# Reading an antibody interface with a DUF503 protein

The starting design is an antibody Fv that sits across strands, loops and a helix of its target, a DUF503 domain-containing protein from Chloroflexota. All structures and binding changes here are computed predictions, unconfirmed by measurement.

Target sequence: MIVRVSKITLILPSRSLKEKRGILKSVIDRISNRFRVSIAEVEGNDMPDIGVLGLAVVSTKSRHAESVLNKSIMFLENSRPDVEVSSIQSETVSGF

Starting design: VH: EVQLQESGAELVRPGTSVKMSCKAAGYNFTNYIMGWVKQRPGHGLEWIGDIRPLLGKTNYNEKFKGKATLTADTSSSTAYMQLSSLTSEDSALYYCARYNERYYFAIQYWGQGTLVTVSA VL: DIVMTQSPASLSASVGETVTITCRASENIGERLTWYQQKQGKSPQLLVYNANNLAEGVPSRFSGSGSGTQFSLKINSLQPEDFGSYYCQHRYNKKDTFGTGTKLEIK

Numbering is sequential along each chain. Antibody residues are marked HC (heavy chain) or LC (light chain), and unmarked residues belong to the target.

All three HC binding loops meet the target's strand from Glu84 to Gln89. CDR-H2 also reaches the helix at Asn70 and Glu77, while CDR-H3 touches Ile11 and Asp49. LC Arg32 and LC Arg91 form salt bridges with Asp49 and Glu84, respectively. Each variant is made from, and compared with, the running best, initially this design.

## 1. HC Leu54Gln

HC Leu54, in CDR-H2, rests against Ile88. Is the Leu54Gln variant predicted to gain or lose affinity?

It is predicted to lose a great deal. No reliable pose emerges, so any explanation is tentative, but a polar amide may cover Ile88 less well than leucine in this setting.

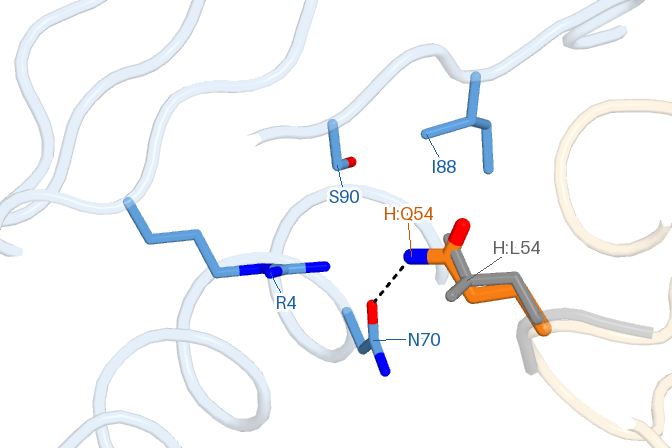
HC Leu54Gln near Asn70, Ile88 and Ser90, with the old side chain gray, the new one orange and target residues blue. Throughout, dashed lines are the polar contacts of just the one model drawn; the text counts only contacts that most of the models share.

## 2. HC Glu101Tyr/Arg102Gly

In CDR-H3, HC Glu101 hydrogen-bonds to Ser86 and Ser87, while HC Arg102 grazes Ile50. How does Glu101Tyr/Arg102Gly look for binding?

Unremarkable, with predicted binding about unchanged. Neither new residue holds a steady contact, but the pose shifts and HC Asn100 bonds to Ser86, perhaps compensating. The starting design stays.

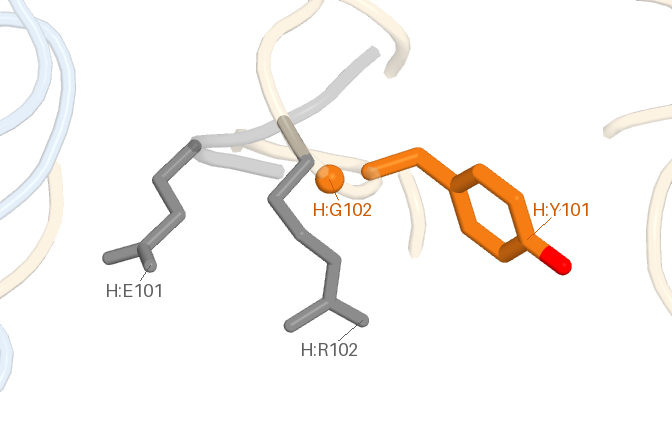
HC Glu101Tyr/Arg102Gly, with the old binder laid onto the new pose and no target residue close enough to draw.

## 3. HC Leu54Phe/LC Arg91Gly

HC Leu54 touches Ile88, and LC Arg91, in CDR-L3, pairs with Glu84. Assuming this variant were built, would it beat the running best?

Probably not; it is predicted to fall far short. The model cannot place it with confidence. Glycine cannot form the salt bridge and phenylalanine may crowd its site, but their effects cannot be separated.

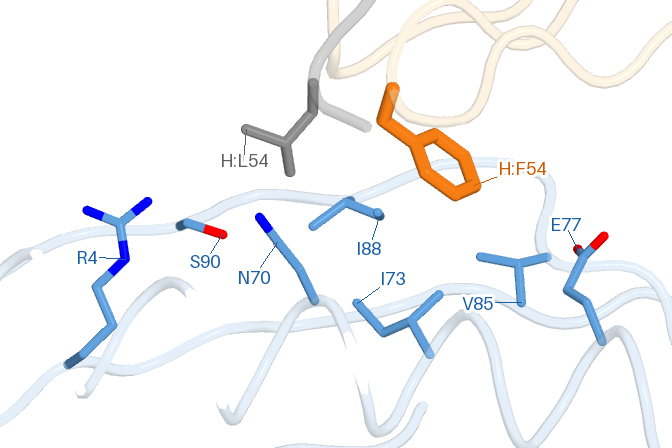
HC Leu54Phe near Asn70, Ile73 and Ile88.

## 4. HC Leu54Gln/LC Gly30Arg

HC Leu54 lies on Ile88, while LC Gly30, in CDR-L1, has no steady contact. Is this pair expected to gain or lose affinity?

It is expected to gain, and becomes the running best. HC Gln54 keeps the Ile88 contact and hydrogen-bonds to Asn70 and Ser90. LC Arg30 bonds to the Pro13 backbone and lies against Arg15 despite their like charges. Since HC Leu54Gln alone fares badly, the arginine makes the difference, perhaps by steadying a pose in which glutamine can find partners.

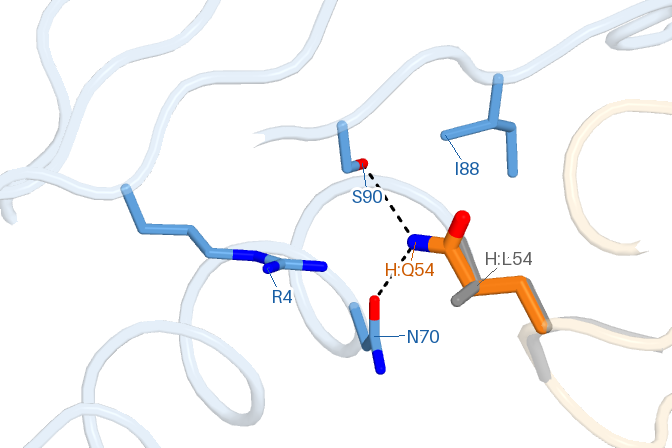
HC Leu54Gln near Arg4, Asn70, Ile88 and Ser90.

## 5. HC Tyr103Asn

HC Tyr103, in CDR-H3, makes no lasting contact with the target. How does Tyr103Asn look for binding?

Very promising: predicted binding improves greatly, and the substitution is kept. Asparagine makes no steady contact either, but HC Tyr104 now meets Ile50, LC Asn93 meets Pro81, and LC Lys94 bonds to the Glu77 backbone. Removing the bulky ring may let the surrounding loops settle closer.

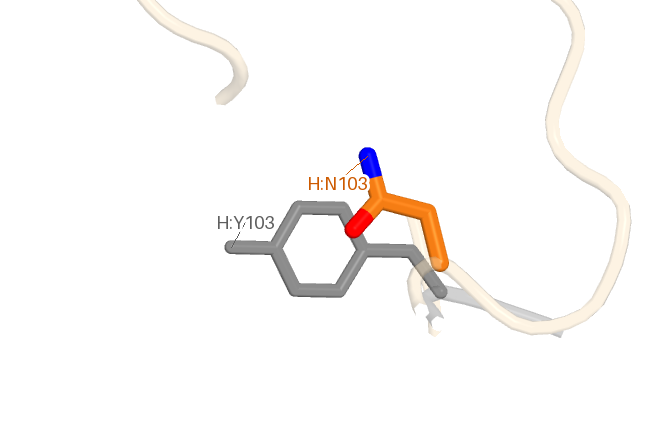
HC Tyr103Asn, with no target residue near enough to draw.

## 6. HC Asn31Gly/LC Arg30Lys

HC Asn31, in CDR-H1, touches Ile88 and Gln89 and shares a backbone hydrogen bond with Ile88. LC Arg30 contacts Pro13 and Arg15. If built, would this variant outdo the running best?

Probably not; it is expected to bind less well. Lysine keeps arginine's contacts. Glycine keeps the backbone bond but loses the packing, and HC Gln54 releases Ser90. A looser hold on the strand could be responsible, though neither substitution is tested alone.

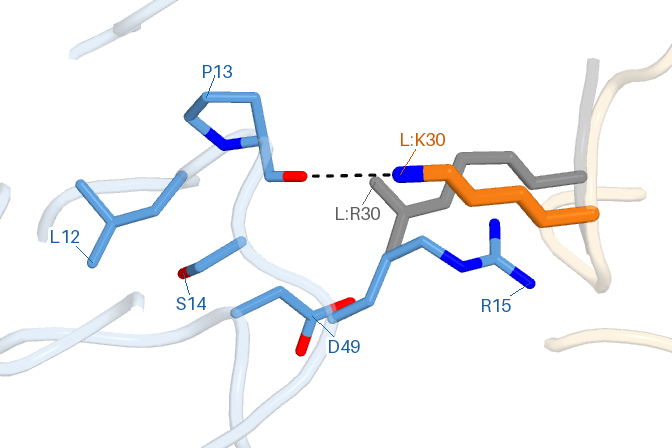
LC Arg30Lys beside Pro13, Arg15 and Asp49.

## 7. HC Tyr104Gln

HC Tyr104, in CDR-H3, covers Ile11, Asp49 and Ile50 and hydrogen-bonds to Asp49. Is Tyr104Gln likely to raise or reduce the predicted affinity?

The predicted affinity falls. Glutamine preserves the hydrogen bond but none of the packing, and LC Arg32 loses its salt bridge with Asp49. The ring's cover of the two isoleucines appears to matter.

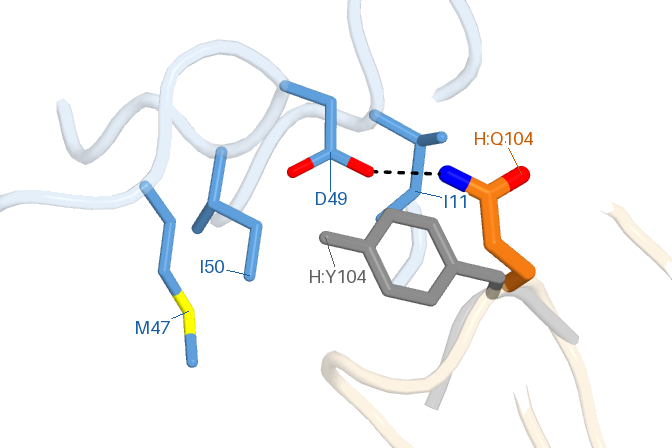
HC Tyr104Gln near Ile11, Asp49 and Ile50.

## 8. HC Arg102Glu/Tyr104Ile

HC Arg102 now pairs with Glu43 and touches Ile50, beside the patch under HC Tyr104. How does Arg102Glu/Tyr104Ile look for binding?

Very poor; predicted binding deteriorates sharply. Neither replacement holds a contact, and HC Arg52 loses its salt bridge with Glu77. Glutamate may be repelled by Glu43, while isoleucine lacks tyrosine's reach and hydroxyl. Either or both could be responsible.

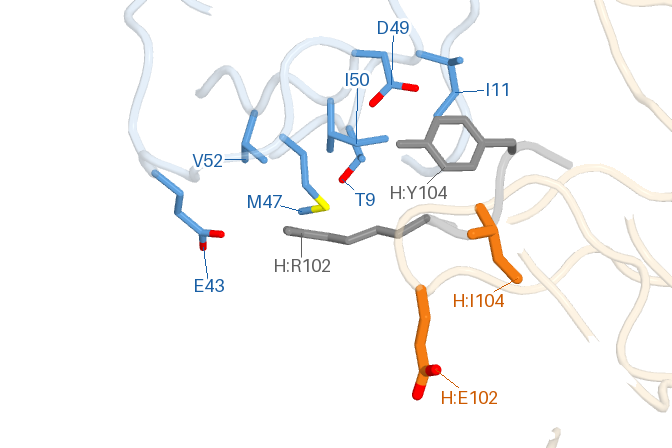
HC Arg102Glu/Tyr104Ile near Ile11, Glu43, Asp49 and Ile50.

## 9. LC Arg30Pro

LC Arg30 bonds to the Pro13 backbone and leans on Arg15. Would an Arg30Pro variant beat the running best?

Probably not; the prediction puts it far behind. Proline makes no steady contact, and LC Asn93 leaves Pro81. Short and unable to donate a hydrogen bond, proline seems ill suited to holding this target loop.

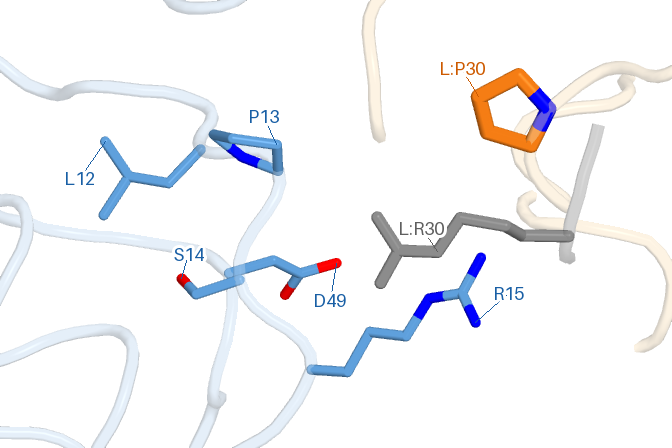
LC Arg30Pro beside Pro13, Ser14 and Arg15.

## 10. HC Glu101Leu/Tyr104Phe

HC Glu101 hydrogen-bonds to Thr9, Ser86 and Ser87, while HC Tyr104 bonds to Asp49 and covers Ile11 and Ile50. Is affinity expected to rise or fall with Glu101Leu/Tyr104Phe?

It is expected to fall steeply. Leucine has no stable contact, phenylalanine retains only Ile50, and the HC Arg52 salt bridge with Glu77 breaks. Removing both polar groups probably leaves this hydroxyl-rich, acidic surface poorly matched, although the individual costs are unknown.

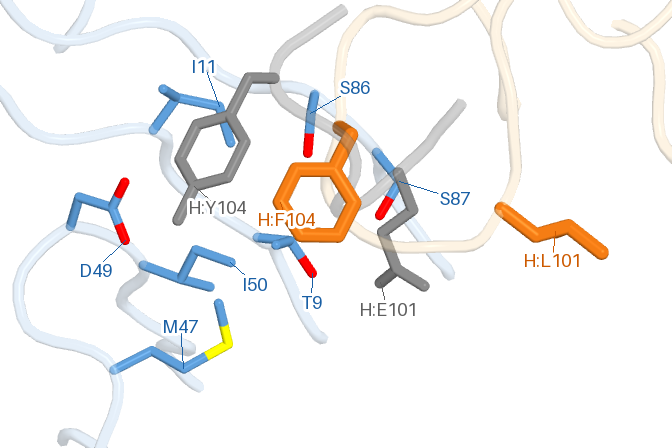
HC Glu101Leu/Tyr104Phe near Thr9, Asp49, Ile50 and Ser87.

## 11. HC Lys57Leu

HC Lys57, in CDR-H2, rests on Met74 in the helix. What is the binding outlook for Lys57Leu?

Unremarkable, with little predicted change, so lysine stays. Leucine only brushes Glu77, while LC Glu31 gains a salt bridge with Arg15. Either the lost contact matters little or the new one offsets it.

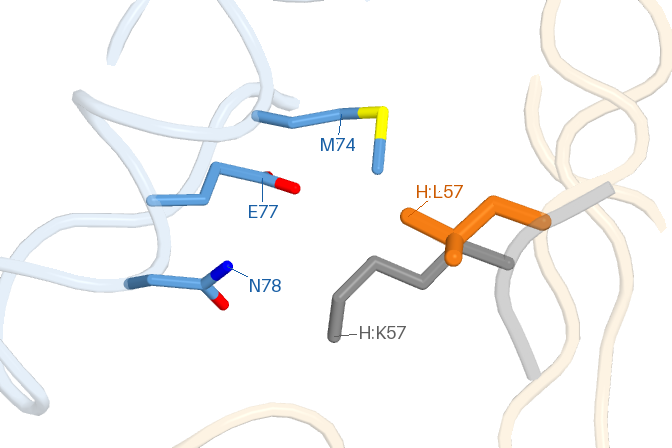
HC Lys57Leu near Met74, Glu77 and Asn78.

## 12. HC Leu55Trp/LC Asn93Val

HC Leu55, in CDR-H2, touches Asn70 and Ile88, and LC Asn93, in CDR-L3, touches Pro81. Assuming this variant were built, would it be expected to bind better than the running best?

Probably not; it is predicted to fall short. Tryptophan adds Ile73 and Met74, but valine only skims Pro81 and Glu84. HC Gln54 loses Ser90, and HC Tyr104 loses Ile11. The pair may gain helix contact at the expense of fit elsewhere.

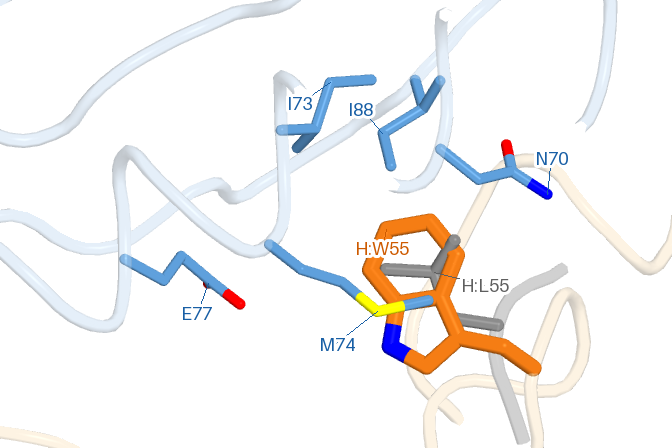
HC Leu55Trp near Asn70, Ile73, Met74 and Ile88.

## 13. LC Lys94Gly

LC Lys94, in CDR-L3, lies against Glu77 and Glu84 and bonds to the Glu77 backbone. Is Lys94Gly predicted to gain or lose affinity?

Likely neither; computed affinity holds, and lysine is retained. Glycine gives up those contacts but forms a backbone hydrogen bond to Glu84. The side chain appears dispensable despite its acidic neighbors.

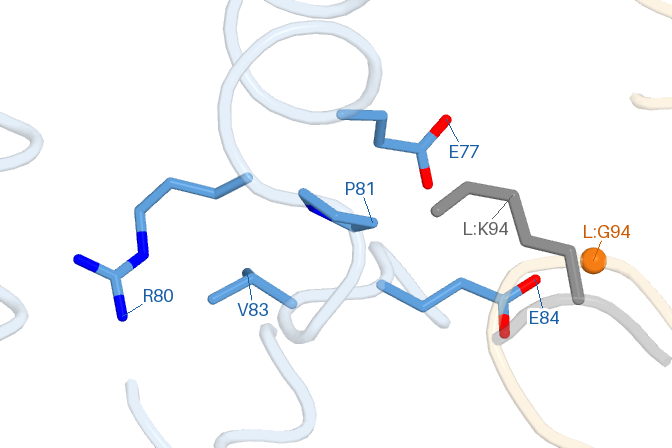
LC Lys94Gly near Glu77, Val83 and Glu84.

## 14. LC Arg30Gln

LC Arg30 bonds to the Pro13 backbone while sitting close to the positive charge of Arg15. How does Arg30Gln look for binding?

Very poor; modelled binding drops sharply. Glutamine still touches Arg15 but misses Pro13, and HC Tyr104 loses Ile50. A long, charged hydrogen-bond donor seems worth more here than relief from like-charge repulsion.

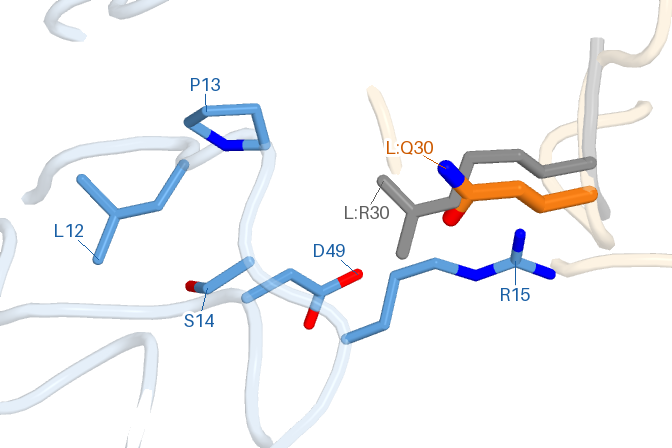
LC Arg30Gln beside Leu12, Pro13 and Arg15.

## 15. HC Asn31Ile/Arg52Tyr

HC Asn31 contacts Ile88 and Gln89. HC Arg52, in CDR-H2, pairs with Glu77, bonds to the Val85 backbone and touches Val85 and Ile88. Would Asn31Ile/Arg52Tyr, if built, beat the running best?

Most likely, yes, and both substitutions carry forward. Isoleucine keeps the backbone bond to Ile88 and the packing on Gln89. Tyrosine hydrogen-bonds to Glu77 and the Val85 backbone, packing against both residues and Ile88, while LC Lys94 picks up a salt bridge with Glu77. The ring may suit the space between helix and strand, but the predicted gain belongs to the pair.

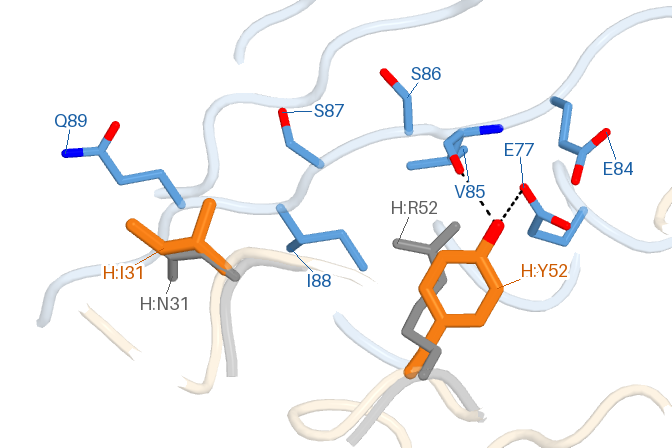
HC Asn31Ile/Arg52Tyr near Glu77, Val85, Ile88 and Gln89.

## 16. HC Phe105Ser/LC Arg30Gly

HC Phe105, in CDR-H3, sits on Ile11, Glu84 and Ser86, while LC Arg30 holds Pro13 and Arg15. Is this variant expected to gain or lose affinity?

It is expected to lose heavily, and no dependable pose is found. Two large side chains give way to tiny ones, plausibly removing two anchors, but neither loss is isolated.

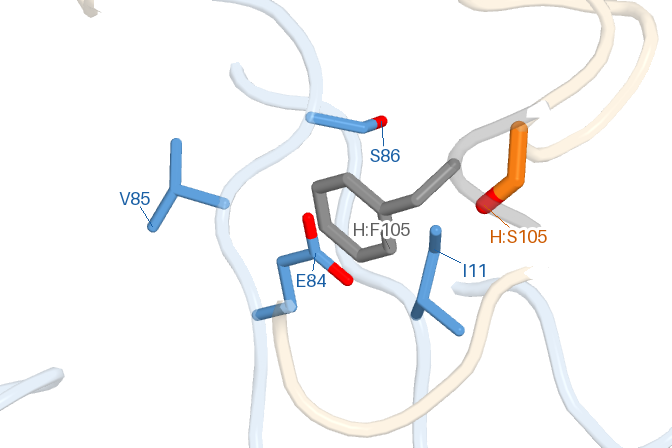
HC Phe105Ser near Ile11, Glu84 and Ser86.

## 17. LC Lys94His

LC Lys94 now forms a salt bridge with Glu77 and hydrogen bonds with Glu77, Val83 and Glu84. How does Lys94His look for binding?

Unremarkable; predicted binding holds, and the running best stands. Histidine loses the salt bridge and the Val83 bond but hydrogen-bonds to both glutamates. Like glycine, it keeps a backbone bond to Glu84, which may matter more than the side chain.

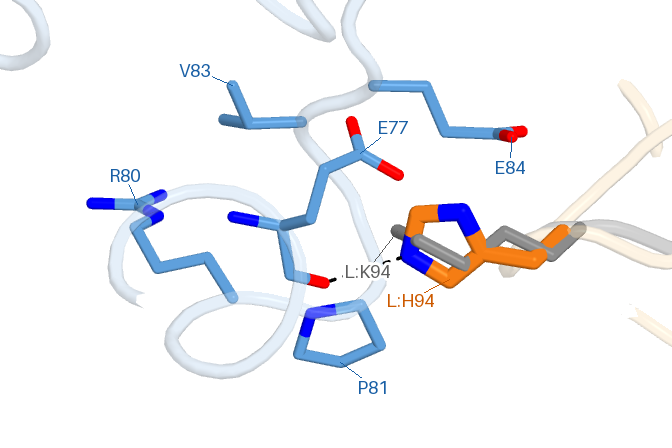
LC Lys94His near Glu77, Val83 and Glu84.

## 18. HC Gln54Tyr/Leu55Phe

HC Gln54 bonds to Asn70 and Ser90 and touches Ile88, while HC Leu55 rests on Asn70, Met74 and Ile88. Would a Gln54Tyr/Leu55Phe variant outdo the running best?

Probably not; weaker binding is expected. Tyrosine adds a bond to Arg4 and phenylalanine reaches Ile73, yet LC Arg32 loses its salt bridge with Asp49 and LC Lys94 releases Val83. The two rings may nudge the antibody enough to loosen its light-chain contacts.

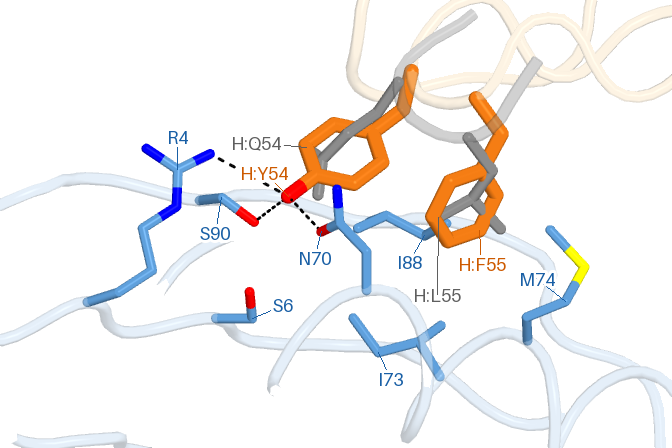
HC Gln54Tyr/Leu55Phe near Arg4, Asn70, Ile73, Ile88 and Ser90.

## The resulting design

Variant 15 is the overall best, carrying HC Asn31Ile/Arg52Tyr/Leu54Gln/Tyr103Asn and LC Gly30Arg. Its interface is modelled with confidence, and it is predicted to bind far better than the starting design.

Final design: VH: EVQLQESGAELVRPGTSVKMSCKAAGYNFTIYIMGWVKQRPGHGLEWIGDIYPQLGKTNYNEKFKGKATLTADTSSSTAYMQLSSLTSEDSALYYCARYNERNYFAIQYWGQGTLVTVSA VL: DIVMTQSPASLSASVGETVTITCRASENIRERLTWYQQKQGKSPQLLVYNANNLAEGVPSRFSGSGSGTQFSLKINSLQPEDFGSYYCQHRYNKKDTFGTGTKLEIK

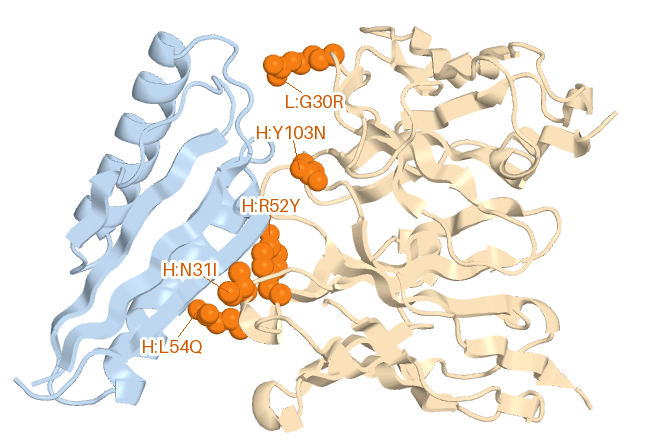
The final complex, with the target pale blue, the binder pale orange and side chains that differ from the start as orange spheres.

## What this target wants

The predictions favor a binder that holds the Glu84–Ser90 strand and the surfaces on either side. Toward the helix, they favor HC Tyr52 between Glu77 and Val85, together with HC Ile31 on the strand, and HC Gln54 bonding to Asn70 and Ser90 when supported by LC Arg30. That arginine reaches the Pro13 backbone, and proline or glutamine in its place carries a large predicted cost.

In CDR-H3, they favor HC Tyr104, with a ring for Ile11 and Ile50 and a hydroxyl for Asp49, beside the smaller, polar HC Asn103. Polar HC Glu101, basic HC Arg102, aromatic HC Phe105 and basic LC Arg91 also suit their partners, although they are only tested in pairs, and the first two can be replaced together in the starting design. HC Lys57 and LC Lys94 tolerate the replacements tried.

The predictions discourage stripping polar groups from CDR-H3 in the improved design and adding bulk at HC positions 54 and 55, where the aromatic variants all fall behind despite extra local contacts in some. They favor substitutions that preserve the fit of both chains at once.